The Surface of SatD and What It Asks of a Binder

The target is a SatD family protein from Balneolaceae, or perhaps one domain of it. The binder, two helices joined by a loop, covers a mostly helical surface: a greasy strip of leucine, isoleucine, valine and methionine, with charged and polar residues along its edges.

Target sequence: MNKLIVLIADIEDSKKLSNKEREKLQNDLSILLEALNNESRTIVSPYTITLGDEFQAVFKSAEGICTDILKILAGLYPVRVRFSVGVGEINTPINKEQAIGMDGPAFHAARKGIEVLKESGFLFYLGVAGQDLPVIDLINNSLQLLSKQVRGWNKNRLRILYMLKEGADYKAITEELDISKTAFYKNKKAASLDVVRELSENMAGIINHQLKSYY
Starting binder sequence: MSRRESEEVRELREIFRKPIRRYFEVVKQGPSSGGDAELVRRLARKAVELYDEFVEQEARRRARRRR

Computed backbone of the complex, before any changes:
């Protein structure tokens, strides 16, 4: 059985929204997830809104996940979302049409991470099923630091980062966001976005290495 | 020193002590599989870089409040 990557997401404080605000949020999320499903090259089960204000997807590799997370956070700004990534086997057939009706160690790891995040107040978690490795702890401690940083970011900083991750240069970014060159470089420096980008790429590499391990 | 500033520093220290410790544990364990060890080393280096920049930003914030 091949190892896969499960992303489970949960909208923070959704119960505090009015019914009107919740309806708008769910509509915005639906449009956003449809766009991500159409753009993805690594999804094997598309983003699907499940019970309540939760959604999930399954990936064959990690390199697009951080970009998706940033796009979701930017698109729902200022609403925050918890993201739990679970790596492991999926014991059921893969549903290529909707991310429902599946189960396995990868889903168990991702669901456990959601409960950890609800308790801790952080936004990002990684679980690798059946593994208790120092490198996974290092990733999770780094995700805790990133969570603290990201909670202080404005919408444009989230957008700058995911455009940088997509390979956009400063001209493309400043034109798209309608910001000055000075504002662009101020955001990059103030939030250390080059470091964050490289860290996210290194984390994806570690996750992908776990998928390729033959025993 | 304000409680907000002390609490921020303590919180930062708690969040990031573990990544630094994990980096040194990986280095101390010596070689593992070649690709895996290099990926972990790169991850640890970037995590330390981010921690250092965050601490420096906090120090600047505190200095500006005391001017």
């Amino acid at each position: 059985m091949n190892k896969l990557i499960v992303l489970i997401a949960d909208i923070e404080d959704s119960k505090k929204l009015s019914n009107k605000e919740r309806e708008k949020l769910q509509n915005d999320l639906s449009i956003l997830l449809e766009a991500l499903n159409n753009e993805s090259r690594t999804i094997v089960s598309p983003y699907t809104i499940t019970l309540g204000d939760e959604f999930q997807a399954v990936f064959k590799s990690a390199e697009g996940i951080c970009t998706d997370i940033l796009k979701i956070l930017a698109g729902l700004y200022p609403v925050r979302v918890r993201f739990s990534v679970g790596v492991g086997e999926i014991n059921t057939p893969i549903n290529k049409e909707q991310a429902i009706g599946m189960d396995g160690p990868a889903f168990h790891a991702a669901r456990k991470g959601i409960e950890v995040l609800k308790e801790s107040g952080f936004l990002f978690y990684l679980g690798v099923a059946g593994q208790d490795l120092p490198v996974i702890d290092l990733i999770n401690n780094s995700l805790q630091l990133l969570s603290k940083q990201v909670r202080g970011w404005n919408k444009n900083r989230l957008r700058i980062l995911y455009m940088l991750k997509e390979g956009a240069d400063y001209k493309a970014i400043t034109e798209e966001l309608d910001i000055s060159k000075t504002a662009f470089y101020k955001n990059k420096k103030a939030a250390s976005l080059d470091v964050v980008r490289e860290l996210s790429e290194n984390m994806a590499g570690i996750i992908n290495h776990q998928l390729k391990s033959y025993y | 020193m304000s409680r907000r500033e002390s609490e921020e520093v303590r919180e930062l220290r708690e969040i990031f002590r573990k990544p630094i410790r994990r980096y040194f544990e990986v280095v101390k364990q010596g070689p593992s599989s070649g690709g895996d060890a290099e990926l972990v080393r790169r991850l640890a280096r970037k995590a330390v870089e981010l921690y250092d920049e965050f601490v420096e930003q906090e120090a600047r914030r505190r200095a500006r409040r005391r001017r």

In the starting model, binder L43 reaches target L138, L199 and M203, while binder I15, L50 and F54 gather around target L145. Charge pairs flank them: binder E11 with target K148, R22 with D137, and K46 with E198. None of these structures or outcomes has been measured in a laboratory; all are computed predictions. Each candidate below changes the running best, which at first is the starting design.

1. The edits are L12→N and Q57→F. On helix 1, L12 only grazes target L145; on helix 2, the Q57 side chain hydrogen-bonds to the backbone of target A190. Where does the L12→N, Q57→F variant land relative to the running best?
Result: Far below it, by prediction, so the running best stays. The model finds no reliable placement, and new contacts can't be read. One likely factor is that phenylalanine's side chain cannot make the hydrogen bond that glutamine made.

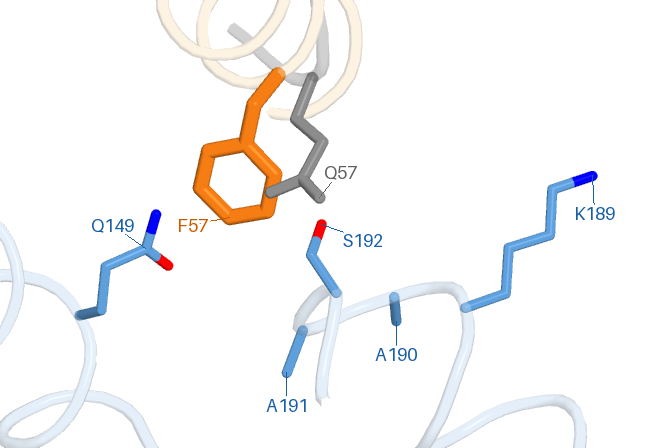
Q57→F, with the old side chain gray, the new one orange and target residues blue, including A190 and S192; the variant is laid onto the earlier design's pose. Only one of the repeated predictions is pictured each time, with dashes for its possible hydrogen bonds; the text goes by what most predictions agree on, which may be fewer bonds.

2. The edits are L39→Y and L43→I, both on helix 2. L39 brushes target G205 and I206; L43 sits among target L138, I139, L199, N202 and M203. Could you possibly give me your verdict on this pair: a help, a hindrance, or neither for predicted binding?
Result: A hindrance, the model predicts, and a large one; the running best is unchanged. The new pose is too uncertain to interpret. Isoleucine is as greasy as leucine, so if L43→I contributes, shape is a likelier reason than polarity.

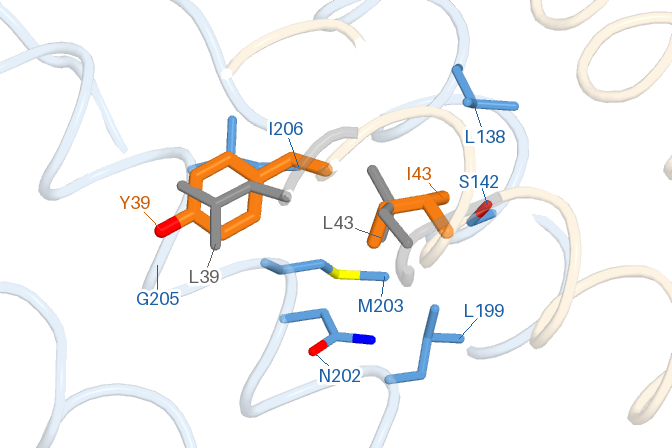
L43→I and L39→Y near target L138, L199, M203 and I206.

3. The edits are A44→R and E49→H, on helix 2. A44 lightly meets target L138, and E49 lies against target V195. Does this pair weaken or strengthen predicted binding to the target?
Result: Weakens, by a wide predicted margin, and the running best holds. No dependable pose emerges. Arginine is far larger than alanine and charged, so it may crowd the greasy surface near L138.

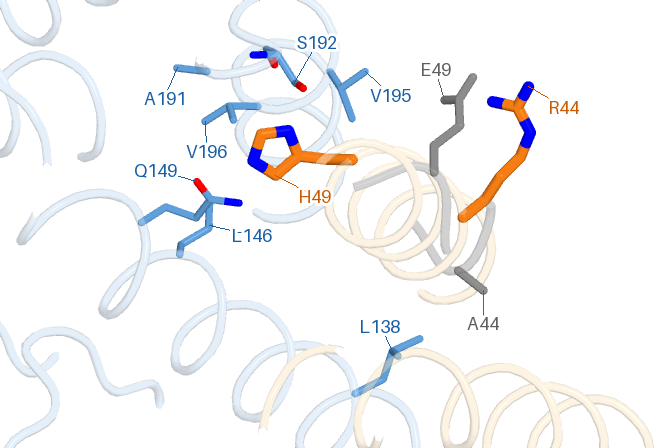
A44→R and E49→H near target L138, S192 and V195, with the variant laid onto the earlier design's pose.

4. The edits are I15→Y and P19→D, on helix 1. I15 nestles against target F122, Q144 and L145; P19 touches target N141. Where does the I15→Y, P19→D variant land relative to the running best?
Result: Below it, by prediction, and it is set aside. Its contacts remain unresolved. Tyrosine is bulkier than isoleucine and carries a polar hydroxyl, which may suit the spot beside L145 less well.

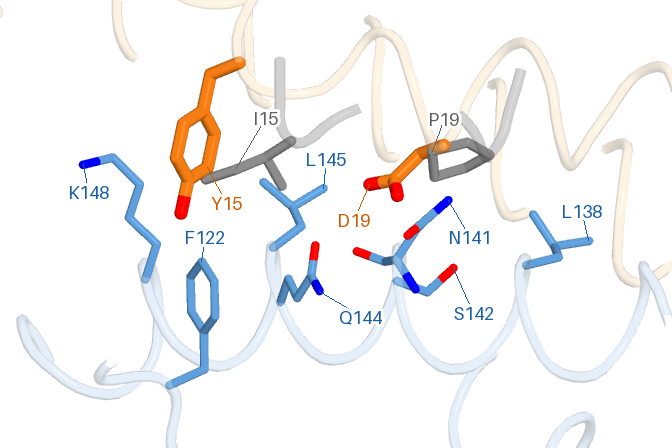
I15→Y and P19→D near target F122, N141 and L145, with the variant laid onto the earlier design's pose.

5. The edits are D36→T, in the loop, and K46→R, on helix 2. D36 just reaches target H209; K46 pairs its charge with target E198 and also lies against L199. Could you possibly give me your verdict on this pair: a help, a hindrance, or neither for predicted binding?
Result: A hindrance, in the model's estimate, so the running best remains. The variant has no trustworthy pose. Arginine keeps lysine's positive charge, so the contacts don't explain the drop.

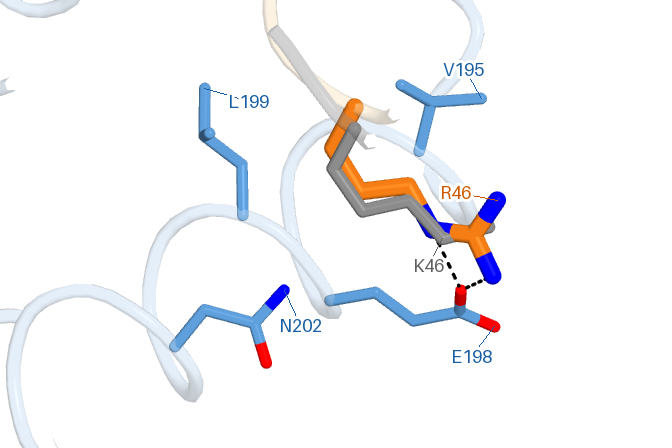
K46→R near target E198 and L199.

6. The edits are E11→D and I15→V, on helix 1. E11 forms a salt bridge with target K148, and I15 fills the space by target F122, Q144 and L145. Does this pair weaken or strengthen predicted binding to the target?
Result: Weakens, the model predicts, and the running best stands. Where the new side chains settle is unclear. Both replacements are one carbon shorter or smaller, so a looser fit is a plausible reason.

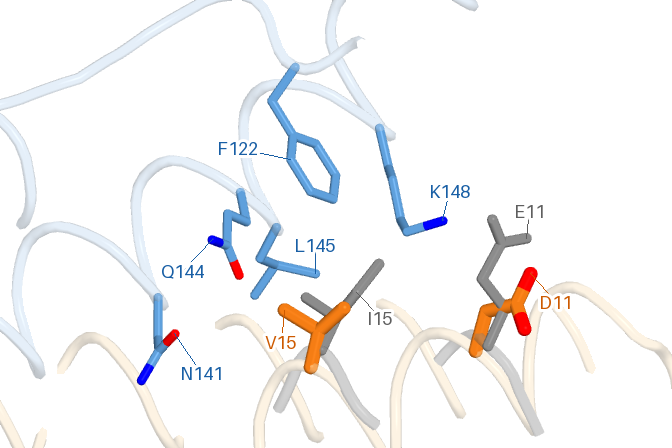
I15→V and E11→D near target F122, L145 and K148.

7. The edits are K18→R, on helix 1, and V40→A, on helix 2. K18 lies along target N141, and V40 covers target V135. Where does the K18→R, V40→A variant land relative to the running best?
Result: Far below it, by prediction, leaving the running best in place. The model can't place the variant with confidence. Alanine offers V135 less greasy surface than valine, which may matter, but the pair doesn't separate the two edits.

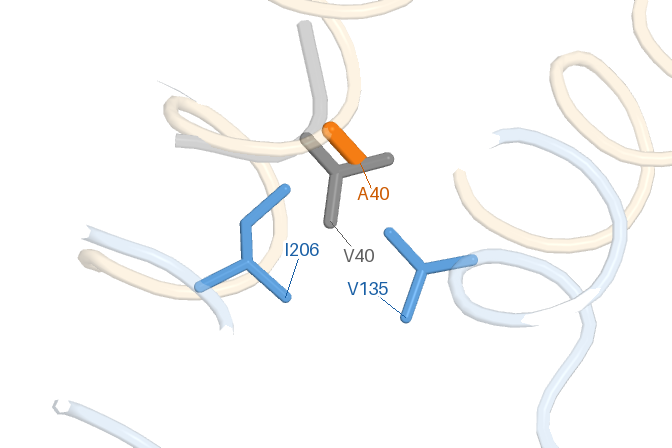
V40→A near target V135 and I206.

8. The edits are L43→I and A47→G, on helix 2. L43 keeps its place among target L138, I139, L199, N202 and M203, while A47 skims L138, S142 and L199. Could you possibly give me your verdict on this pair: a help, a hindrance, or neither for predicted binding?
Result: A hindrance, and a large one by prediction; the running best carries on. Again, the pose is unsettled. Glycine has no side chain to offer the greasy strip, a possible part of the loss.

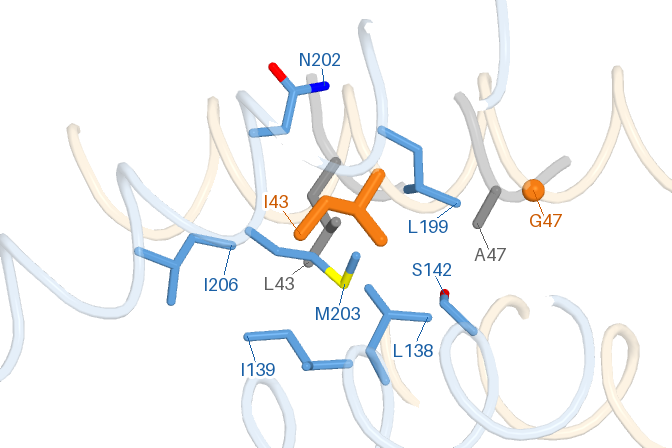
L43→I and A47→G near target L138, L199 and M203.

9. The edits are E11→W, on helix 1, and F54→L, on helix 2. E11 holds its salt bridge with target K148; F54 rests on target L145, K148 and Q149. Does this pair weaken or strengthen predicted binding to the target?
Result: Weakens, heavily, according to the model, and the running best is kept. No clear interface is predicted. Tryptophan carries no negative charge to answer K148, which probably contributes.

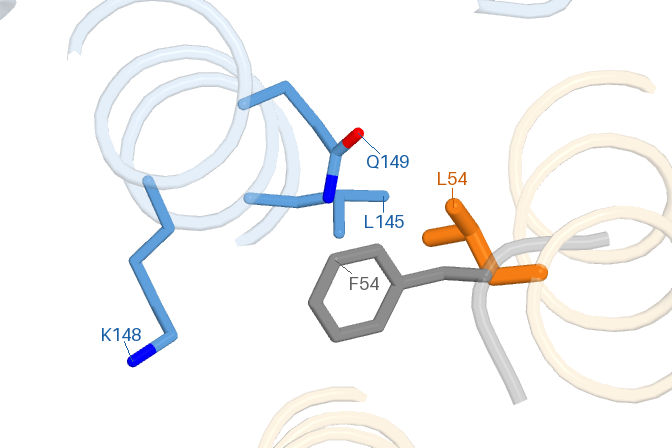
F54→L near target L145, K148 and Q149.

10. The edits are P19→I, on helix 1, and L50→F, on helix 2. P19 touches target N141; L50 covers target L145, L146 and V195. Where does the P19→I, L50→F variant land relative to the running best?
Result: Far above it, by prediction, so it becomes the running best. I19 now reaches target N141, S142 and L145, and F50 spans L145, Q149, S192, V195 and V196. Larger greasy side chains probably cover more of this surface, though the pair doesn't show which edit matters more.

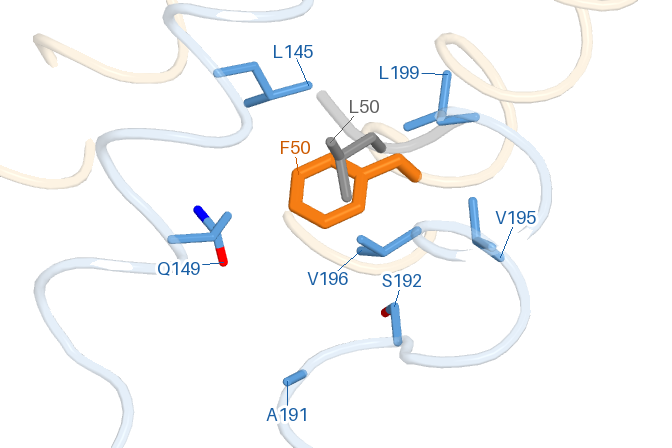
L50→F near target L145, Q149, V195 and V196.

11. The edits are L12→K, on helix 1, and L39→D, on helix 2. In the new running best, L12 lies against target K148 and L39 against target I206. Could you possibly give me your verdict on this pair: a help, a hindrance, or neither for predicted binding?
Result: A hindrance, predicted to be large, and the running best stays. The variant's contacts can't be trusted. K12 would bring a positive charge towards K148, which is also positive, a likely cost.

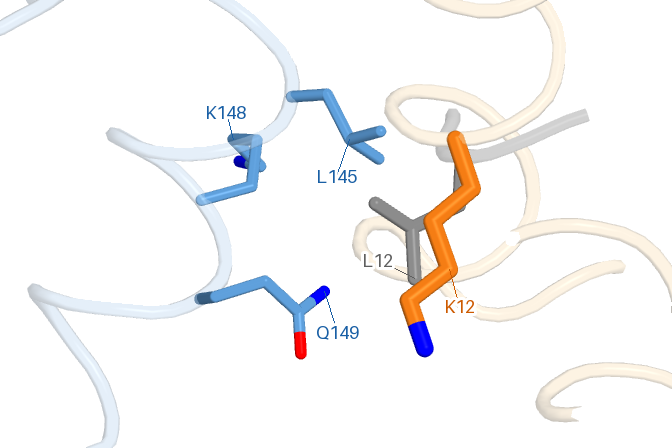
L12→K near target L145, K148 and Q149, with the variant laid onto the earlier design's pose.

12. The edits are R22→S and V26→T, on helix 1. R22 has a salt bridge with target D137 and also touches L138; V26 covers target P134 and V135. Does this pair weaken or strengthen predicted binding to the target?
Result: Strengthens, plainly, in the model's view, and the variant becomes the running best. S22 hydrogen-bonds to N141 and to the backbone of L138, while T26 does so to the backbone of P134 and V135. These small polar side chains may repay the lost salt bridge, but the edits weren't separated.

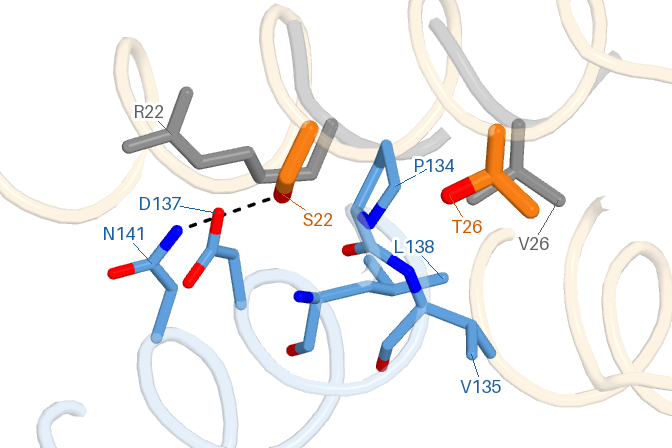
R22→S and V26→T near target P134, V135, D137, L138 and N141.

13. The edits are Y23→D and T26→K, on helix 1. Y23 covers target L138; T26 hydrogen-bonds to the backbone of target P134 and V135. Where does the Y23→D, T26→K variant land relative to the running best?
Result: Far below it, by prediction, and the running best holds. D23 only grazes P134, and K26 lies on P134 without T26's hydrogen bonds. The E11 salt bridge with K148 also disappears. A charged aspartate is probably a poor substitute for tyrosine beside L138.

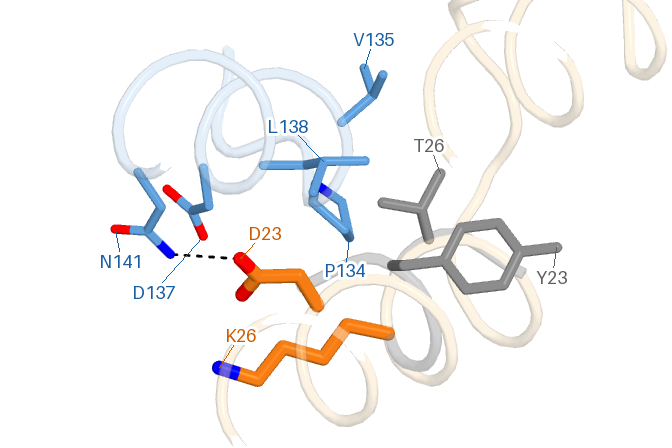
T26→K and Y23→D near target P134, V135 and L138.

14. The edits are K18→R and Q29→E, on helix 1. K18 hydrogen-bonds to target Q144 and lies along N141; Q29 touches target P134. Could you possibly give me your verdict on this pair: a help, a hindrance, or neither for predicted binding?
Result: Neither, really; the model rates it about level, and the running best is retained. R18 still meets N141 and Q144, and E29 still touches P134. Arginine preserves lysine's positive charge, consistent with the small effect.

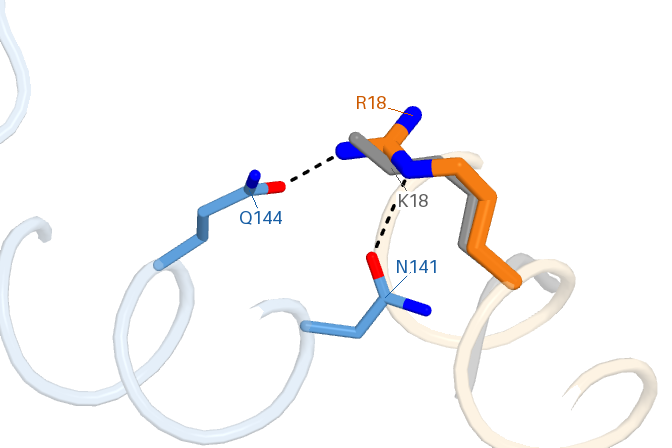
K18→R near target N141 and Q144.

15. The edits are Q29→E, on helix 1, and D52→R, on helix 2. Q29 touches target P134, while D52 has no steady contact with the target. Does this pair weaken or strengthen predicted binding to the target?
Result: Neither; it's predicted to hold steady, and the running best doesn't change. E29 keeps P134, and R52 still finds no lasting partner. With so little altered at the interface, a level result is unsurprising.

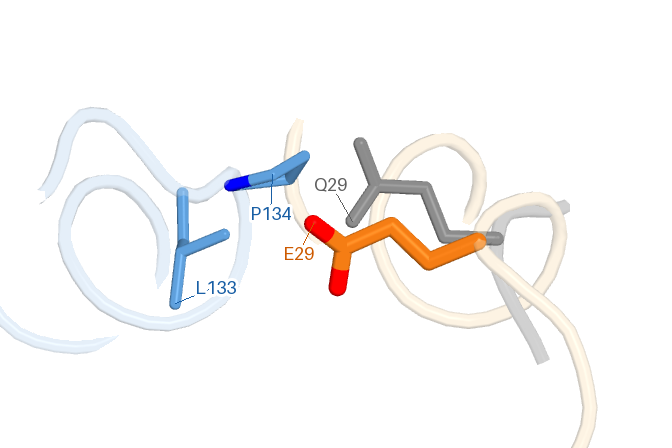
Q29→E near target L133 and P134.

16. The edits are I19→A, on helix 1, and Q57→N, on helix 2. I19 covers target N141 and S142; Q57 hydrogen-bonds to Q149, S192 and the backbone of A190. Where does the I19→A, Q57→N variant land relative to the running best?
Result: Below it, by prediction, so the running best stays. A19 makes only slight contact with L138 and N141, and N57 loses Q149 while keeping S192 and the A190 backbone. Both new side chains are smaller, so reduced reach is a likely reason.

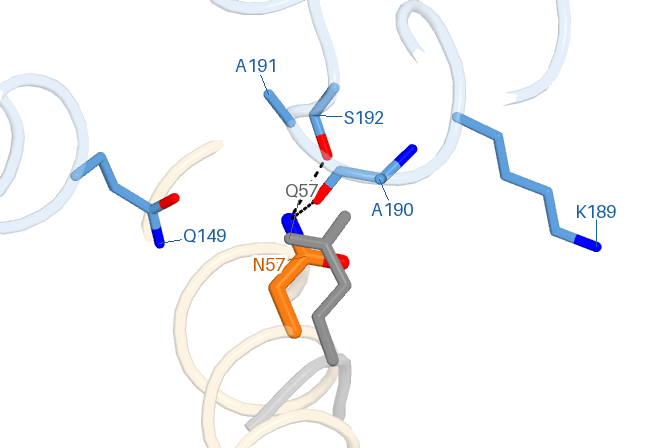
Q57→N near target Q149, A190 and S192.

The overall best is the variant from candidate 12, which carries P19→I, L50→F, R22→S and V26→T. It is predicted to be far better than the starting design.

Final binder sequence: MSRRESEEVRELREIFRKIIRSYFETVKQGPSSGGDAELVRRLARKAVEFYDEFVEQEARRRARRRR

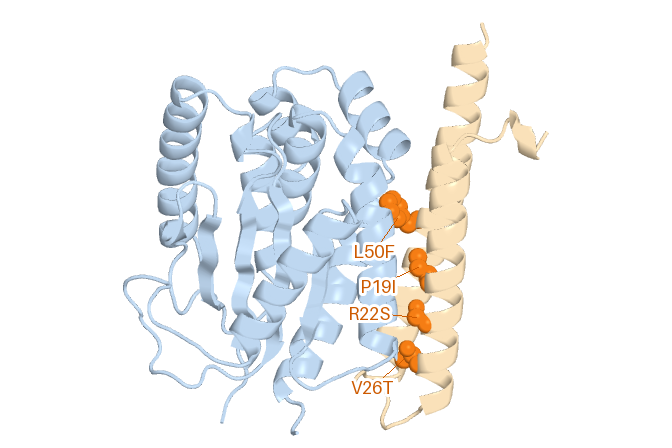
The whole final complex, with the target pale blue, the binder pale orange and the side chains that differ from the start shown as orange spheres.

What does this target want from a binder? The predictions favor a greasy core: I15 by target F122 and L145, L43 among L138, L199 and M203, and the aromatics F50 and F54 near L145. Position 43 seems particular, since both pairs containing L43→I fall far behind. Position 15 fares worse in pairs that make it larger or smaller. At position 19, isoleucine appears in a winning pair, while aspartate and alanine appear in losing ones.

Around that core, the predictions favor matched polarity: a negative E11 facing K148, a positive K46 facing E198, small hydrogen-bonding side chains at 22 and 26, and glutamine at 57, where phenylalanine and asparagine both appear in losing pairs. Position 29 accepts glutamate in two level results, and K18→R is level in one pair despite appearing in a losing one.

What the predictions advise against is polar or charged replacements for L12, charge at L39 or Y23, and trimming V40 or A47. Since every candidate changes two residues, these remain leads about single positions rather than proof.